# Designing a minibinder against a clostridial DUF1667 protein

A strand threonine marks the middle of the binding site on the target, a DUF1667 domain-containing protein from Clostridia. The starting 91-residue minibinder meets it with the first of its helices. All structures and binding changes described here are computed, and none is confirmed by measurement.

Target: MQTTKVTCVICPVGCEIEVDHELVNGVETVKEVRNNKCPRGLKYASAEVVNPERVLTSTVRINGGEFARIPVKSEKPVPKSSLFECMKQIRQITVTSPVKMGDVIIPNVAGTGINIIATHNG

Starting binder: GDRRALLEAVIYFKRIHEELVLQEEKEPRELLRKYTKAFARYFKLVSKRYRKEMRQGRRQFRKLMKDDRIDEAAHFLSNFGNHLLEQLQAD

Predicted starting complex, target first:
Amino acid sequence: MQTTKVTCVICPVGCEIEVDHELVNGVETVKEVRNNKCPRGLKYASAEVVNPERVLTSTVRINGGEFARIPVKSEKPVPKSSLFECMKQIRQITVTSPVKMGDVIIPNVAGTGINIIATHNG
Amino acid sequence: GDRRALLEAVIYFKRIHEELVLQEEKEPRELLRKYTKAFARYFKLVSKRYRKEMRQGRRQFRKLMKDDRIDEAAHFLSNFGNHLLEQLQAD
């Protein structure tokens, strides 16, 4: 049994949440969560201990448009362990205008099953 | 106009975050200070409607930095920034 402190990032309050967890049959299992102020914080802190994820935010280079770069993000949170590889792939991409908000820029980034999408027209 | 300035600030903000993720042996404190400054300037451009949320977020961010919890500080600041940007783009 171990206790991990997690800062909730769901809102600006930034609750300090304590999570008791242990390996059960090789799987990280949450036993108790304390000091969360809402159900979303409980869910976030539990996931952070078991399999931390991040919404990846970045930019890509674009040719032929009004801007030199456009903002992108992961469509869903990616595993924290994949962030470096995801970012490496994003930094190597150049797209050509036009691009529409929501367009898939990189499908299945770093083998995560998650797409990188544009968050602004370009 | 304000829309172009907002996009440029967003792009600058995200590129500092990229540097933070990609630095292998990095001392992230300097990059987080740049990130915080960029975010603070952006807040001045937005409006007073996020003043309470910004004050709360900055307080928590400073606590994480003081406690040397750098990865959590970066994660917190990134999510907080994305939250504000999504609210502004909903207009």
């Amino acid at each position: 049994m171990q206790t991990t402190k997690v800062t909730c990032v769901i809102c600006p309050v930034g609750c300090e949440i304590e999570v008791d967890h242990e390996l059960v049959n090789g799987v990280e299992t949450v036993k108790e969560v304390r000091n969360n102020k809402c159900p979303r914080g409980l869910k976030y802190a539990s996931a952070e201990v078991v399999n931390p994820e991040r919404v990846l935010t970045s930019t890509v280079r674009i040719n032929g448009g009004e801007f030199a770069r456009i903002p992108v993000k992961s469509e869903k949170p990616v595993p924290k362990s994949s962030l470096f590889e995801c970012m490496k792939q994003i930094r190597q991409i150049t797209v050509t205008s036009p691009v529409k908000m929501g367009d898939v820029i990189i499908p299945n980034v770093a083998g995560t099953g998650i797409n990188i999408i544009a968050t602004h027209n370009g | 106009g304000d829309r172009r300035a907002l996009l440029e600030a967003v792009i600058y903000f995200k590129r500092i975050h990229e540097e933070l993720v990609l630095q292998e042996e990095k001392e992230p404190r300097e990059l987080l200070r740049k990130y915080t400054k960029a975010f603070a300037r952006y807040f001045k451009l937005v409006s007073k409607r996020y003043r309470k949320e910004m004050r709360q977020g900055r307080r928590q961010f400073r606590k994480l930095m003081k406690d040397d919890r750098i990865d959590e500080a970066a994660h917190f600041l990134s999510n907080f920034g994305n939250h504000l940007l999504e609210q502004l783009q909903a207009d």

Each round makes replacements in the parent sequence, the best design so far. Positions refer to the binder, while names such as T57 refer to the target unless marked otherwise.

## 1. Position 14

K to F at position 14 replaces a helix 1 lysine that hydrogen-bonds to T57 and the V72 backbone and lies against T57, S58, T59 and P71. The variant is predicted to far outperform the parent sequence and is carried forward. Phenylalanine gives up the hydrogen bonds but covers the same patch, probably suiting the proline ring and threonine methyl groups better than a charged side chain does.

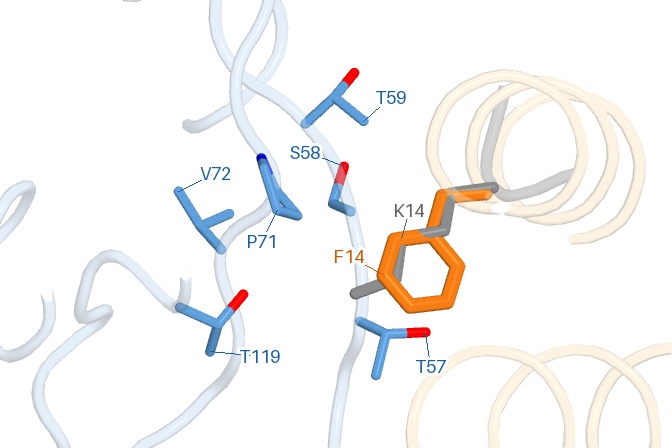
K to F at position 14 near T57, S58, T59 and P71, with the old side chain gray, the new one orange and target residues blue. Dashes in these pictures mark polar contacts in a single prediction; only those that persist from model to model count as bonds in the text.

## 2. Position 85

L to E at position 85 replaces a helix 4 leucine touching P71 and T119. One would expect this variant to bind about as tightly as the parent sequence, which stays. A new salt bridge with K73 may offset the lost P71 contact.

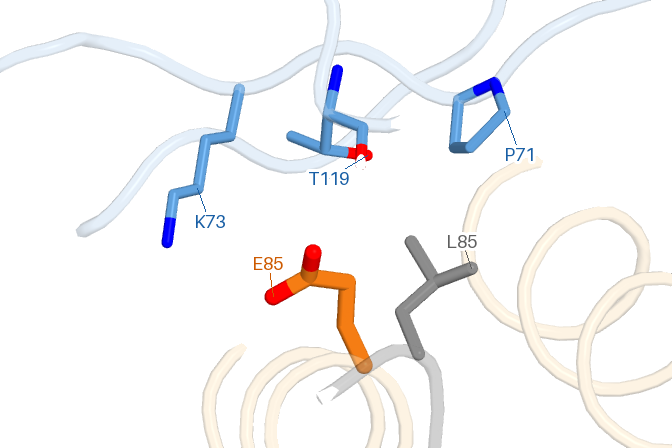
L to E at position 85, with P71, K73 and T119.

## 3. Positions 21 and 89

V to I at position 21 accompanies Q to K at position 89. The valine touches L83 and M87, and the glutamine touches M101 and hydrogen-bonds to the T119 backbone. Predicted binding is essentially unchanged, and neither replacement is kept. Both side chains retain their nonpolar contacts, and the lost hydrogen bond appears to matter little.

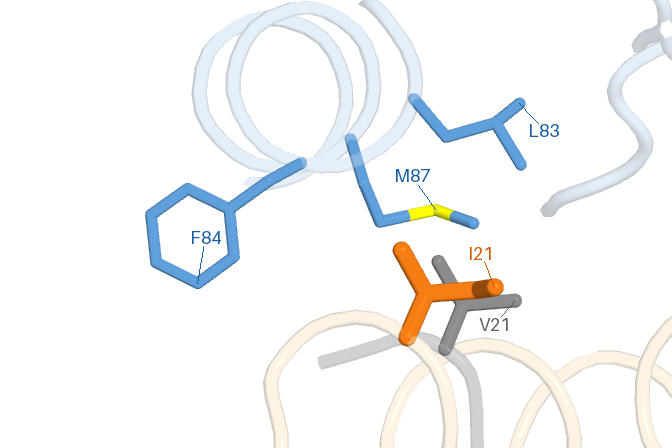
V to I at position 21, with L83, F84 and M87.

## 4. Positions 14 and 18

F to E at position 14 accompanies E to D at position 18. The phenylalanine covers the T57–T59 strand and P71, while the glutamate hydrogen-bonds to S58 and T59 and touches M87. This form is predicted to perform worse than the parent sequence. Position 14 gains a hydrogen bond to T57 but leaves P71, and the shorter aspartate no longer reaches T59. Either loss could be responsible.

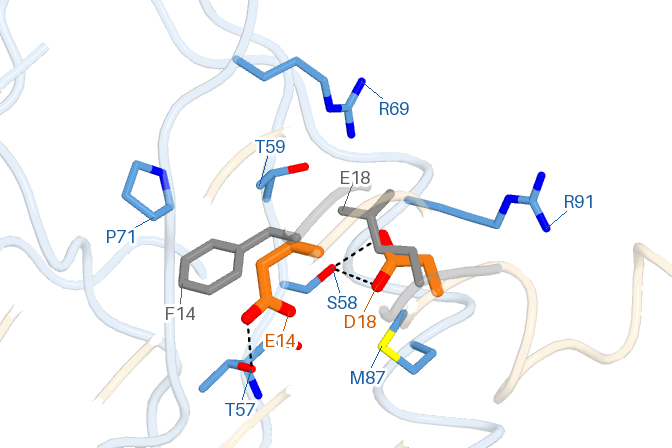
F to E at position 14 and E to D at position 18, with T57, S58, T59, P71 and M87.

## 5. Positions 7 and 18

L to N at position 7 replaces a helix 1 leucine resting against F67, P71 and H120, and E to K at position 18 replaces the glutamate bonded to S58 and T59. The binder bearing both falls far below the parent sequence in predicted binding. Asparagine only grazes P71 and H120, and lysine keeps just the M87 contact. Nonpolar packing and hydrogen bonding probably both suffer.

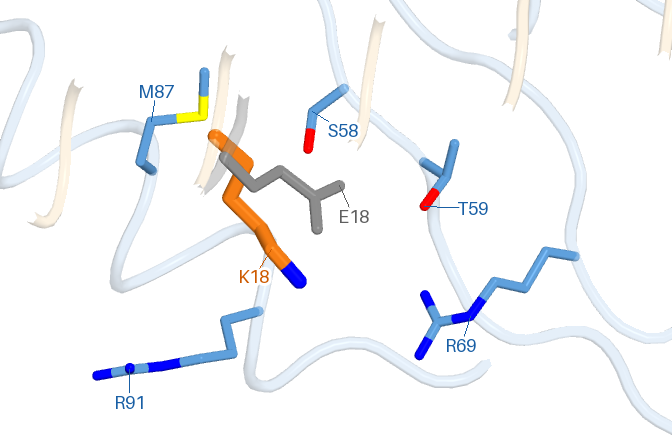
E to K at position 18, with S58, T59 and M87.

## 6. Position 75

H to E at position 75 replaces a helix 4 histidine lying against V9 and R54. Binding is expected to be about as tight as before, so the parent sequence stays. Glutamate forms a hydrogen bond to Y44 and a salt bridge with R54, but repulsion from nearby E48 may cancel the benefit.

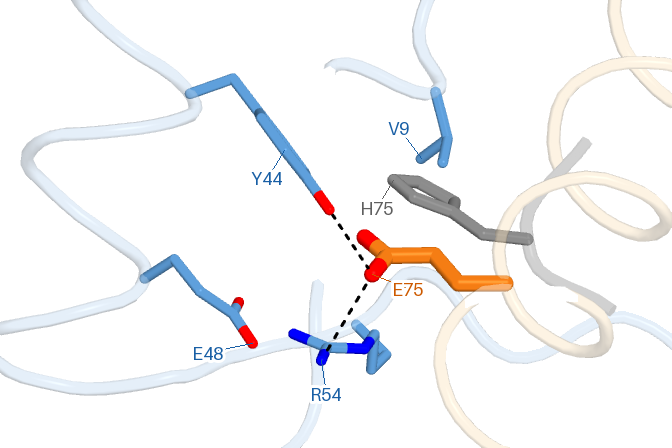
H to E at position 75, with V9, Y44, E48 and R54.

## 7. Positions 11 and 24

I to R at position 11 accompanies E to K at position 24. The isoleucine, on helix 1, touches target R69 and P71, and the loop glutamate forms a salt bridge with R91. The variant is a far weaker predicted binder than the parent sequence. Arginine trades the packing for a hydrogen bond to the backbone of target R69, while lysine puts positive charge beside R91. Both plausibly contribute.

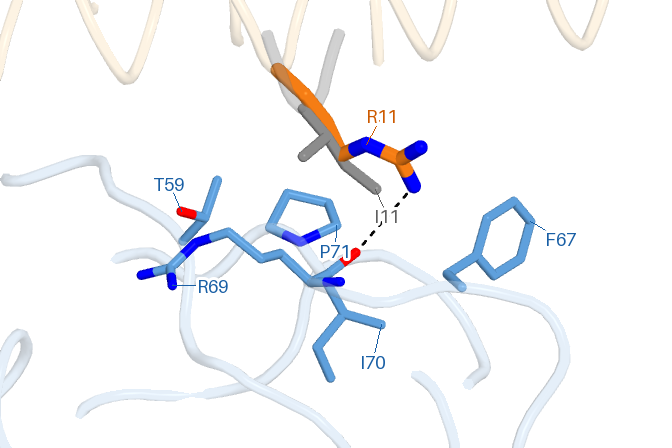
I to R at position 11, with target F67, R69 and P71.

## 8. Position 22

L to D at position 22 replaces a helix 1 leucine nestled against F84, M87, K88 and R91. The aspartate form performs worse than the parent sequence in the prediction. It forms a salt bridge with R91, but binder E24 loses its own, so the likely net effect is lost hydrophobic contact with little electrostatic gain.

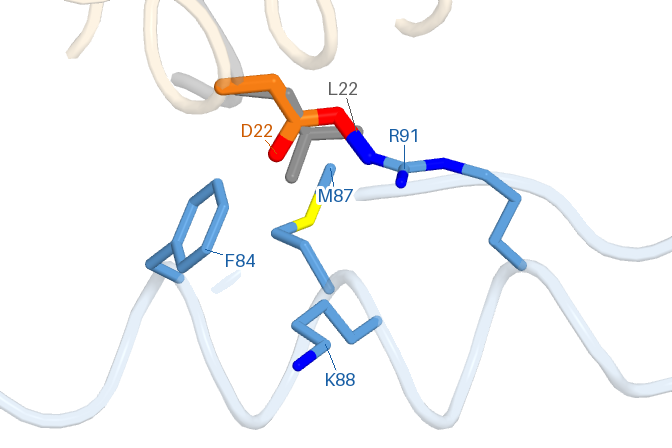
L to D at position 22, with F84, M87, K88 and R91.

## 9. Positions 18 and 85

E to L at position 18 accompanies L to V at position 85. The glutamate bonds to S58 and T59, and the original leucine touches P71 and T119. This binder is predicted to underperform the parent sequence by a wide margin. Leucine at position 18 touches only M87, and valine loses P71. Since round 2 tolerates losing that P71 contact, position 18 is the likelier cause, though it is not isolated.

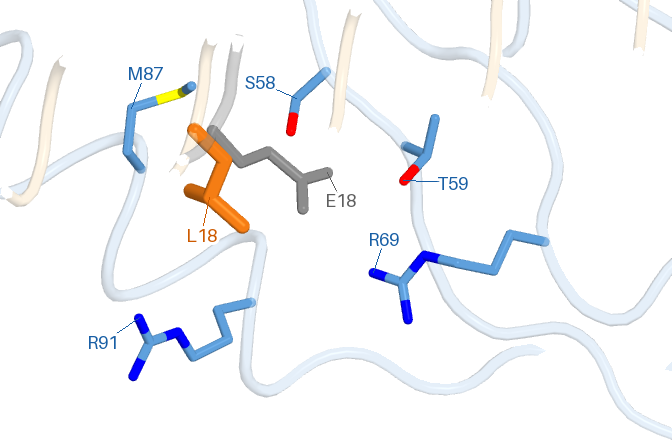
E to L at position 18, with S58, T59 and M87.

## 10. Positions 4 and 14

R to K at position 4 accompanies F to Y at position 14. The arginine forms a salt bridge with E66 and touches F67, and the phenylalanine covers the T57–T59 strand and P71. One would expect binding much like that of the parent sequence, which is retained. Lysine loses E66 and binder E18 loses some strand contacts, but tyrosine covers the same patch as phenylalanine, suggesting that either ring serves.

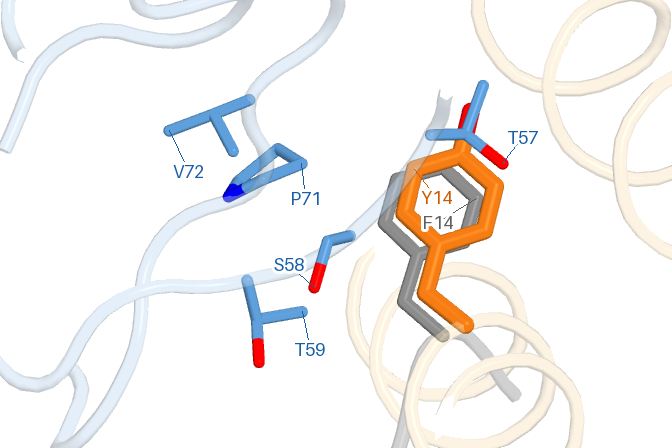
F to Y at position 14, with T57, S58, T59 and P71.

## 11. Position 69

R to Q at position 69 replaces a loop arginine hydrogen-bonded to T7. The variant is much like the parent sequence in computed binding and is not kept. Glutamine only brushes T7, so that bond seems dispensable.

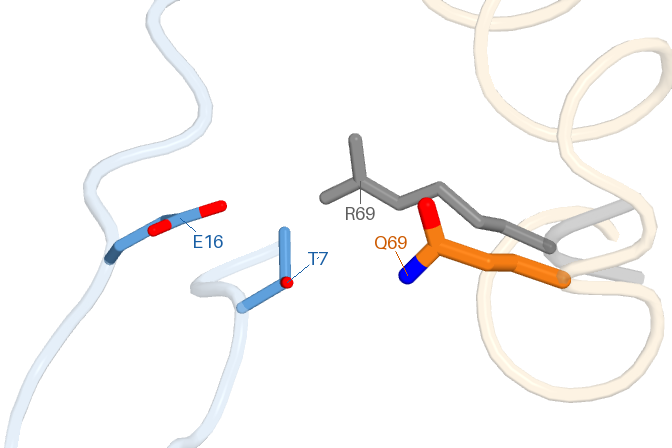
R to Q at position 69, with T7 and E16.

## 12. Positions 8 and 17

E to L at position 8 accompanies H to F at position 17, both on helix 1. The glutamate grazes F67, and the histidine hydrogen-bonds to the T57 backbone. This form is predicted to perform worse than the parent sequence. Leucine now lies against F67, and phenylalanine against T57 and M87. The added packing may not repay the lost hydrogen bond.

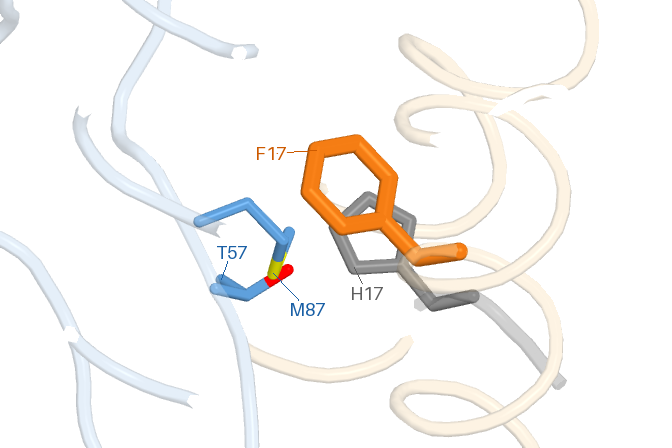
H to F at position 17, with T57 and M87.

## 13. Positions 57 and 75

G to A at position 57 accompanies H to N at position 75. The glycine, on helix 3, has no lasting target contact, and the histidine touches V9 and R54. The binder bearing both is predicted to outperform the parent sequence and takes its place. Asparagine keeps those contacts and hydrogen-bonds to Y44 without bringing negative charge near E48. Alanine only skims P12 but may stabilize its helix. Binder H17 and S78 also gain hydrogen bonds to T57, and neither replacement can be credited alone.

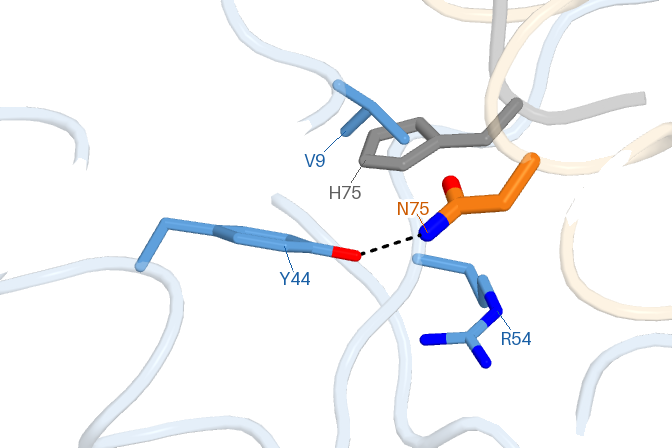
H to N at position 75, with V9, Y44 and R54.

## 14. Position 54

M to F at position 54 replaces a helix 3 methionine with no persistent target contact. One would expect this variant to bind more weakly than the parent sequence. Phenylalanine does not engage the target either, so direct contacts offer no explanation, although binder S78 and N82 lose interactions with T57.

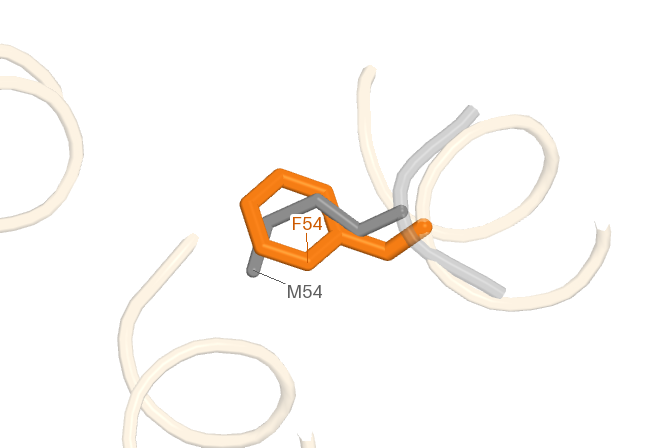
M to F at position 54, with no target residue close enough to draw.

## 15. Positions 40 and 85

A to I at position 40 accompanies L to E at position 85. The alanine, on helix 2, does not engage the target, and the leucine touches P71. The variant is a weaker predicted binder than the parent sequence. Glutamate again pairs with K73, while binder F14 and E18 lose some strand contacts. Similar losses are tolerated in round 2, so the bulkier isoleucine, still off the interface, or the changed parent sequence may be responsible.

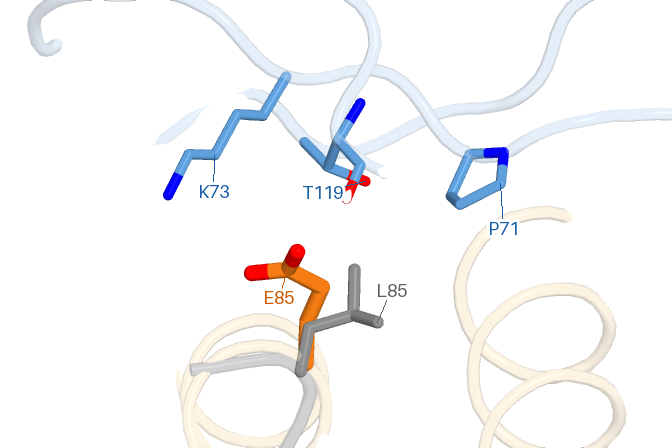
L to E at position 85, with P71, K73 and T119.

## 16. Positions 7 and 85

L to F at position 7 accompanies L to E at position 85. The first leucine touches F67, P71 and H120, and the second touches P71. This form performs worse than the parent sequence in the prediction. Phenylalanine keeps the same partners and glutamate exchanges P71 for K73 and T119, while binder F14 and E18 again lose strand contacts. The larger ring may shift helix 1.

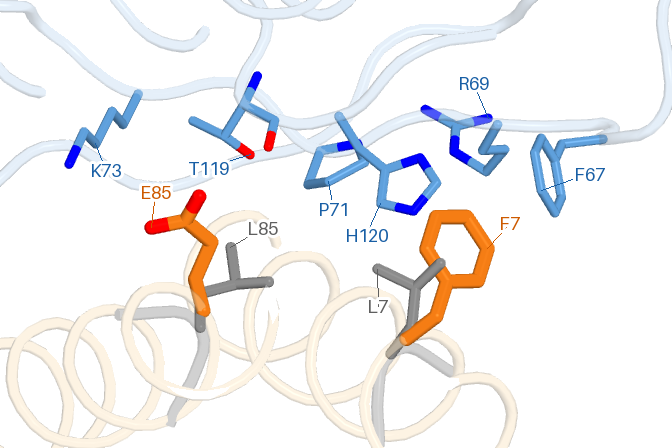
L to F at position 7 and L to E at position 85, with F67, P71, K73 and H120.

## 17. Position 11

I to L at position 11 replaces the isoleucine touching target R69 and P71. The resulting binder is predicted to underperform the parent sequence. Leucine keeps P71 but exchanges target R69 for T59 and I70. The two side chains are similarly hydrophobic, so shape is the likely reason.

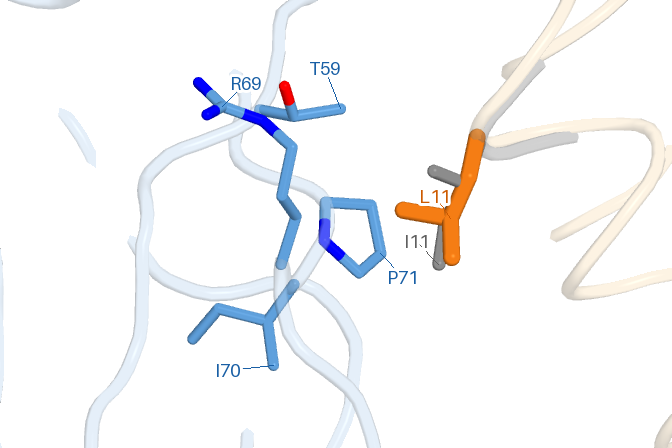
I to L at position 11, with target T59, R69, I70 and P71.

## 18. Position 88

L to Y at position 88 replaces a helix 4 leucine with no lasting target contact. Binding is expected to be weaker than with the parent sequence. Tyrosine hydrogen-bonds to H120, but binder S78 loses its bond to the T57 backbone, perhaps because the larger side chain nudges helix 4.

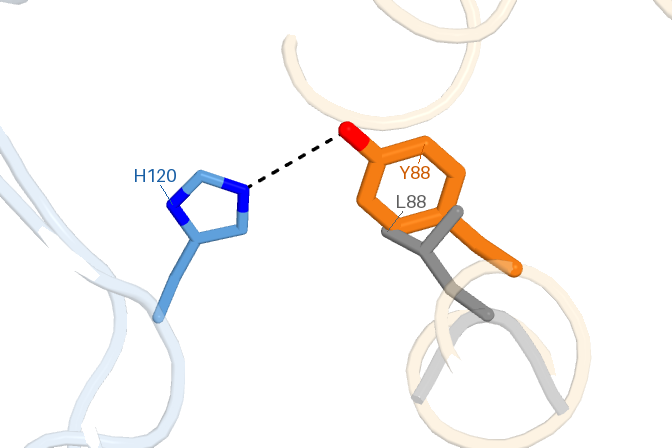
L to Y at position 88, with H120.

## 19. Positions 7 and 63

L to F at position 7 accompanies K to R at position 63. The leucine touches F67, P71 and H120, whereas the lysine, on helix 3, makes no stable target contact. The variant is a weaker predicted binder than the parent sequence. Arginine gains a salt bridge with E16 and phenylalanine keeps the leucine's partners, but binder H17 and E18 lose hydrogen bonds to T57 and S58. As in round 16, the ring may displace helix 1, although it is never tested alone.

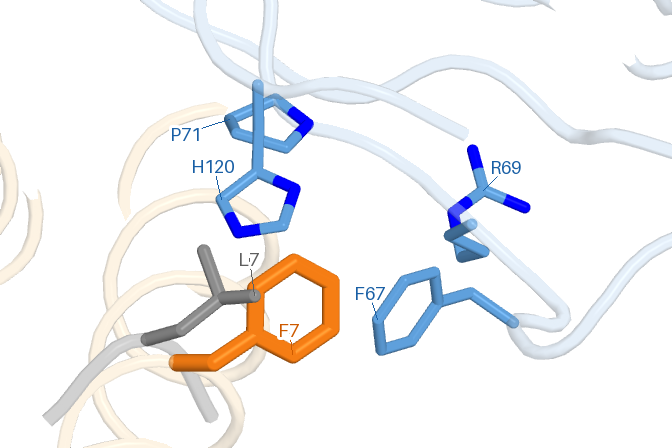
L to F at position 7, with F67, P71 and H120.

## What the predictions favor

The best design comes from round 13 and is predicted to bind far better than the start, with a confidently modelled interface. It carries K to F at position 14, G to A at position 57 and H to N at position 75.

Final binder: GDRRALLEAVIYFFRIHEELVLQEEKEPRELLRKYTKAFARYFKLVSKRYRKEMRQARRQFRKLMKDDRIDEAANFLSNFGNHLLEQLQAD

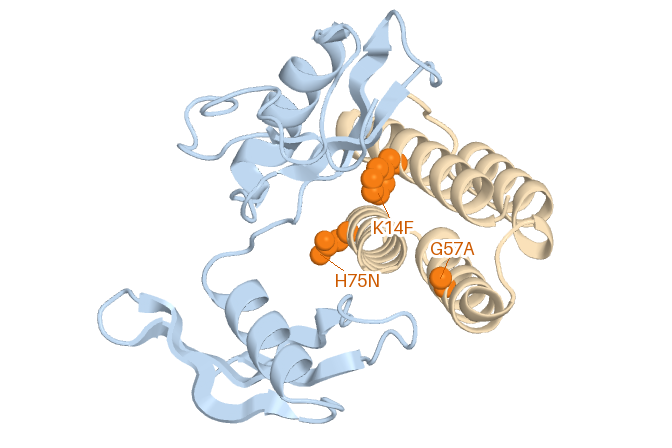
The final complex, with the target pale blue, the binder pale orange and side chains that differ from the start as orange spheres.

Helix 1 appears to carry the interface. The predictions favor an aromatic ring at position 14, over the T57–T59 strand and P71, with leucine at position 7 and isoleucine at position 11 also meeting that proline. Beside them, the strand seems to want polar partners: histidine at position 17 for T57, and glutamate at position 18 for S58 and T59. Leucine at position 22 suits the helical surface around F84 and M87, with glutamate at position 24 facing R91. The preferences at positions 7, 17, 18 and 24 rest on paired replacements and are less certain.

On helices 3 and 4, the predictions favor alanine at position 57 together with a neutral hydrogen-bonding asparagine at position 75, near Y44. They argue against exchanging hydrophobic contacts on helix 1 for charges, and against added bulk at positions 54 and 88. A new salt bridge is not enough in itself, since none introduced by a replacement here comes with better predicted binding.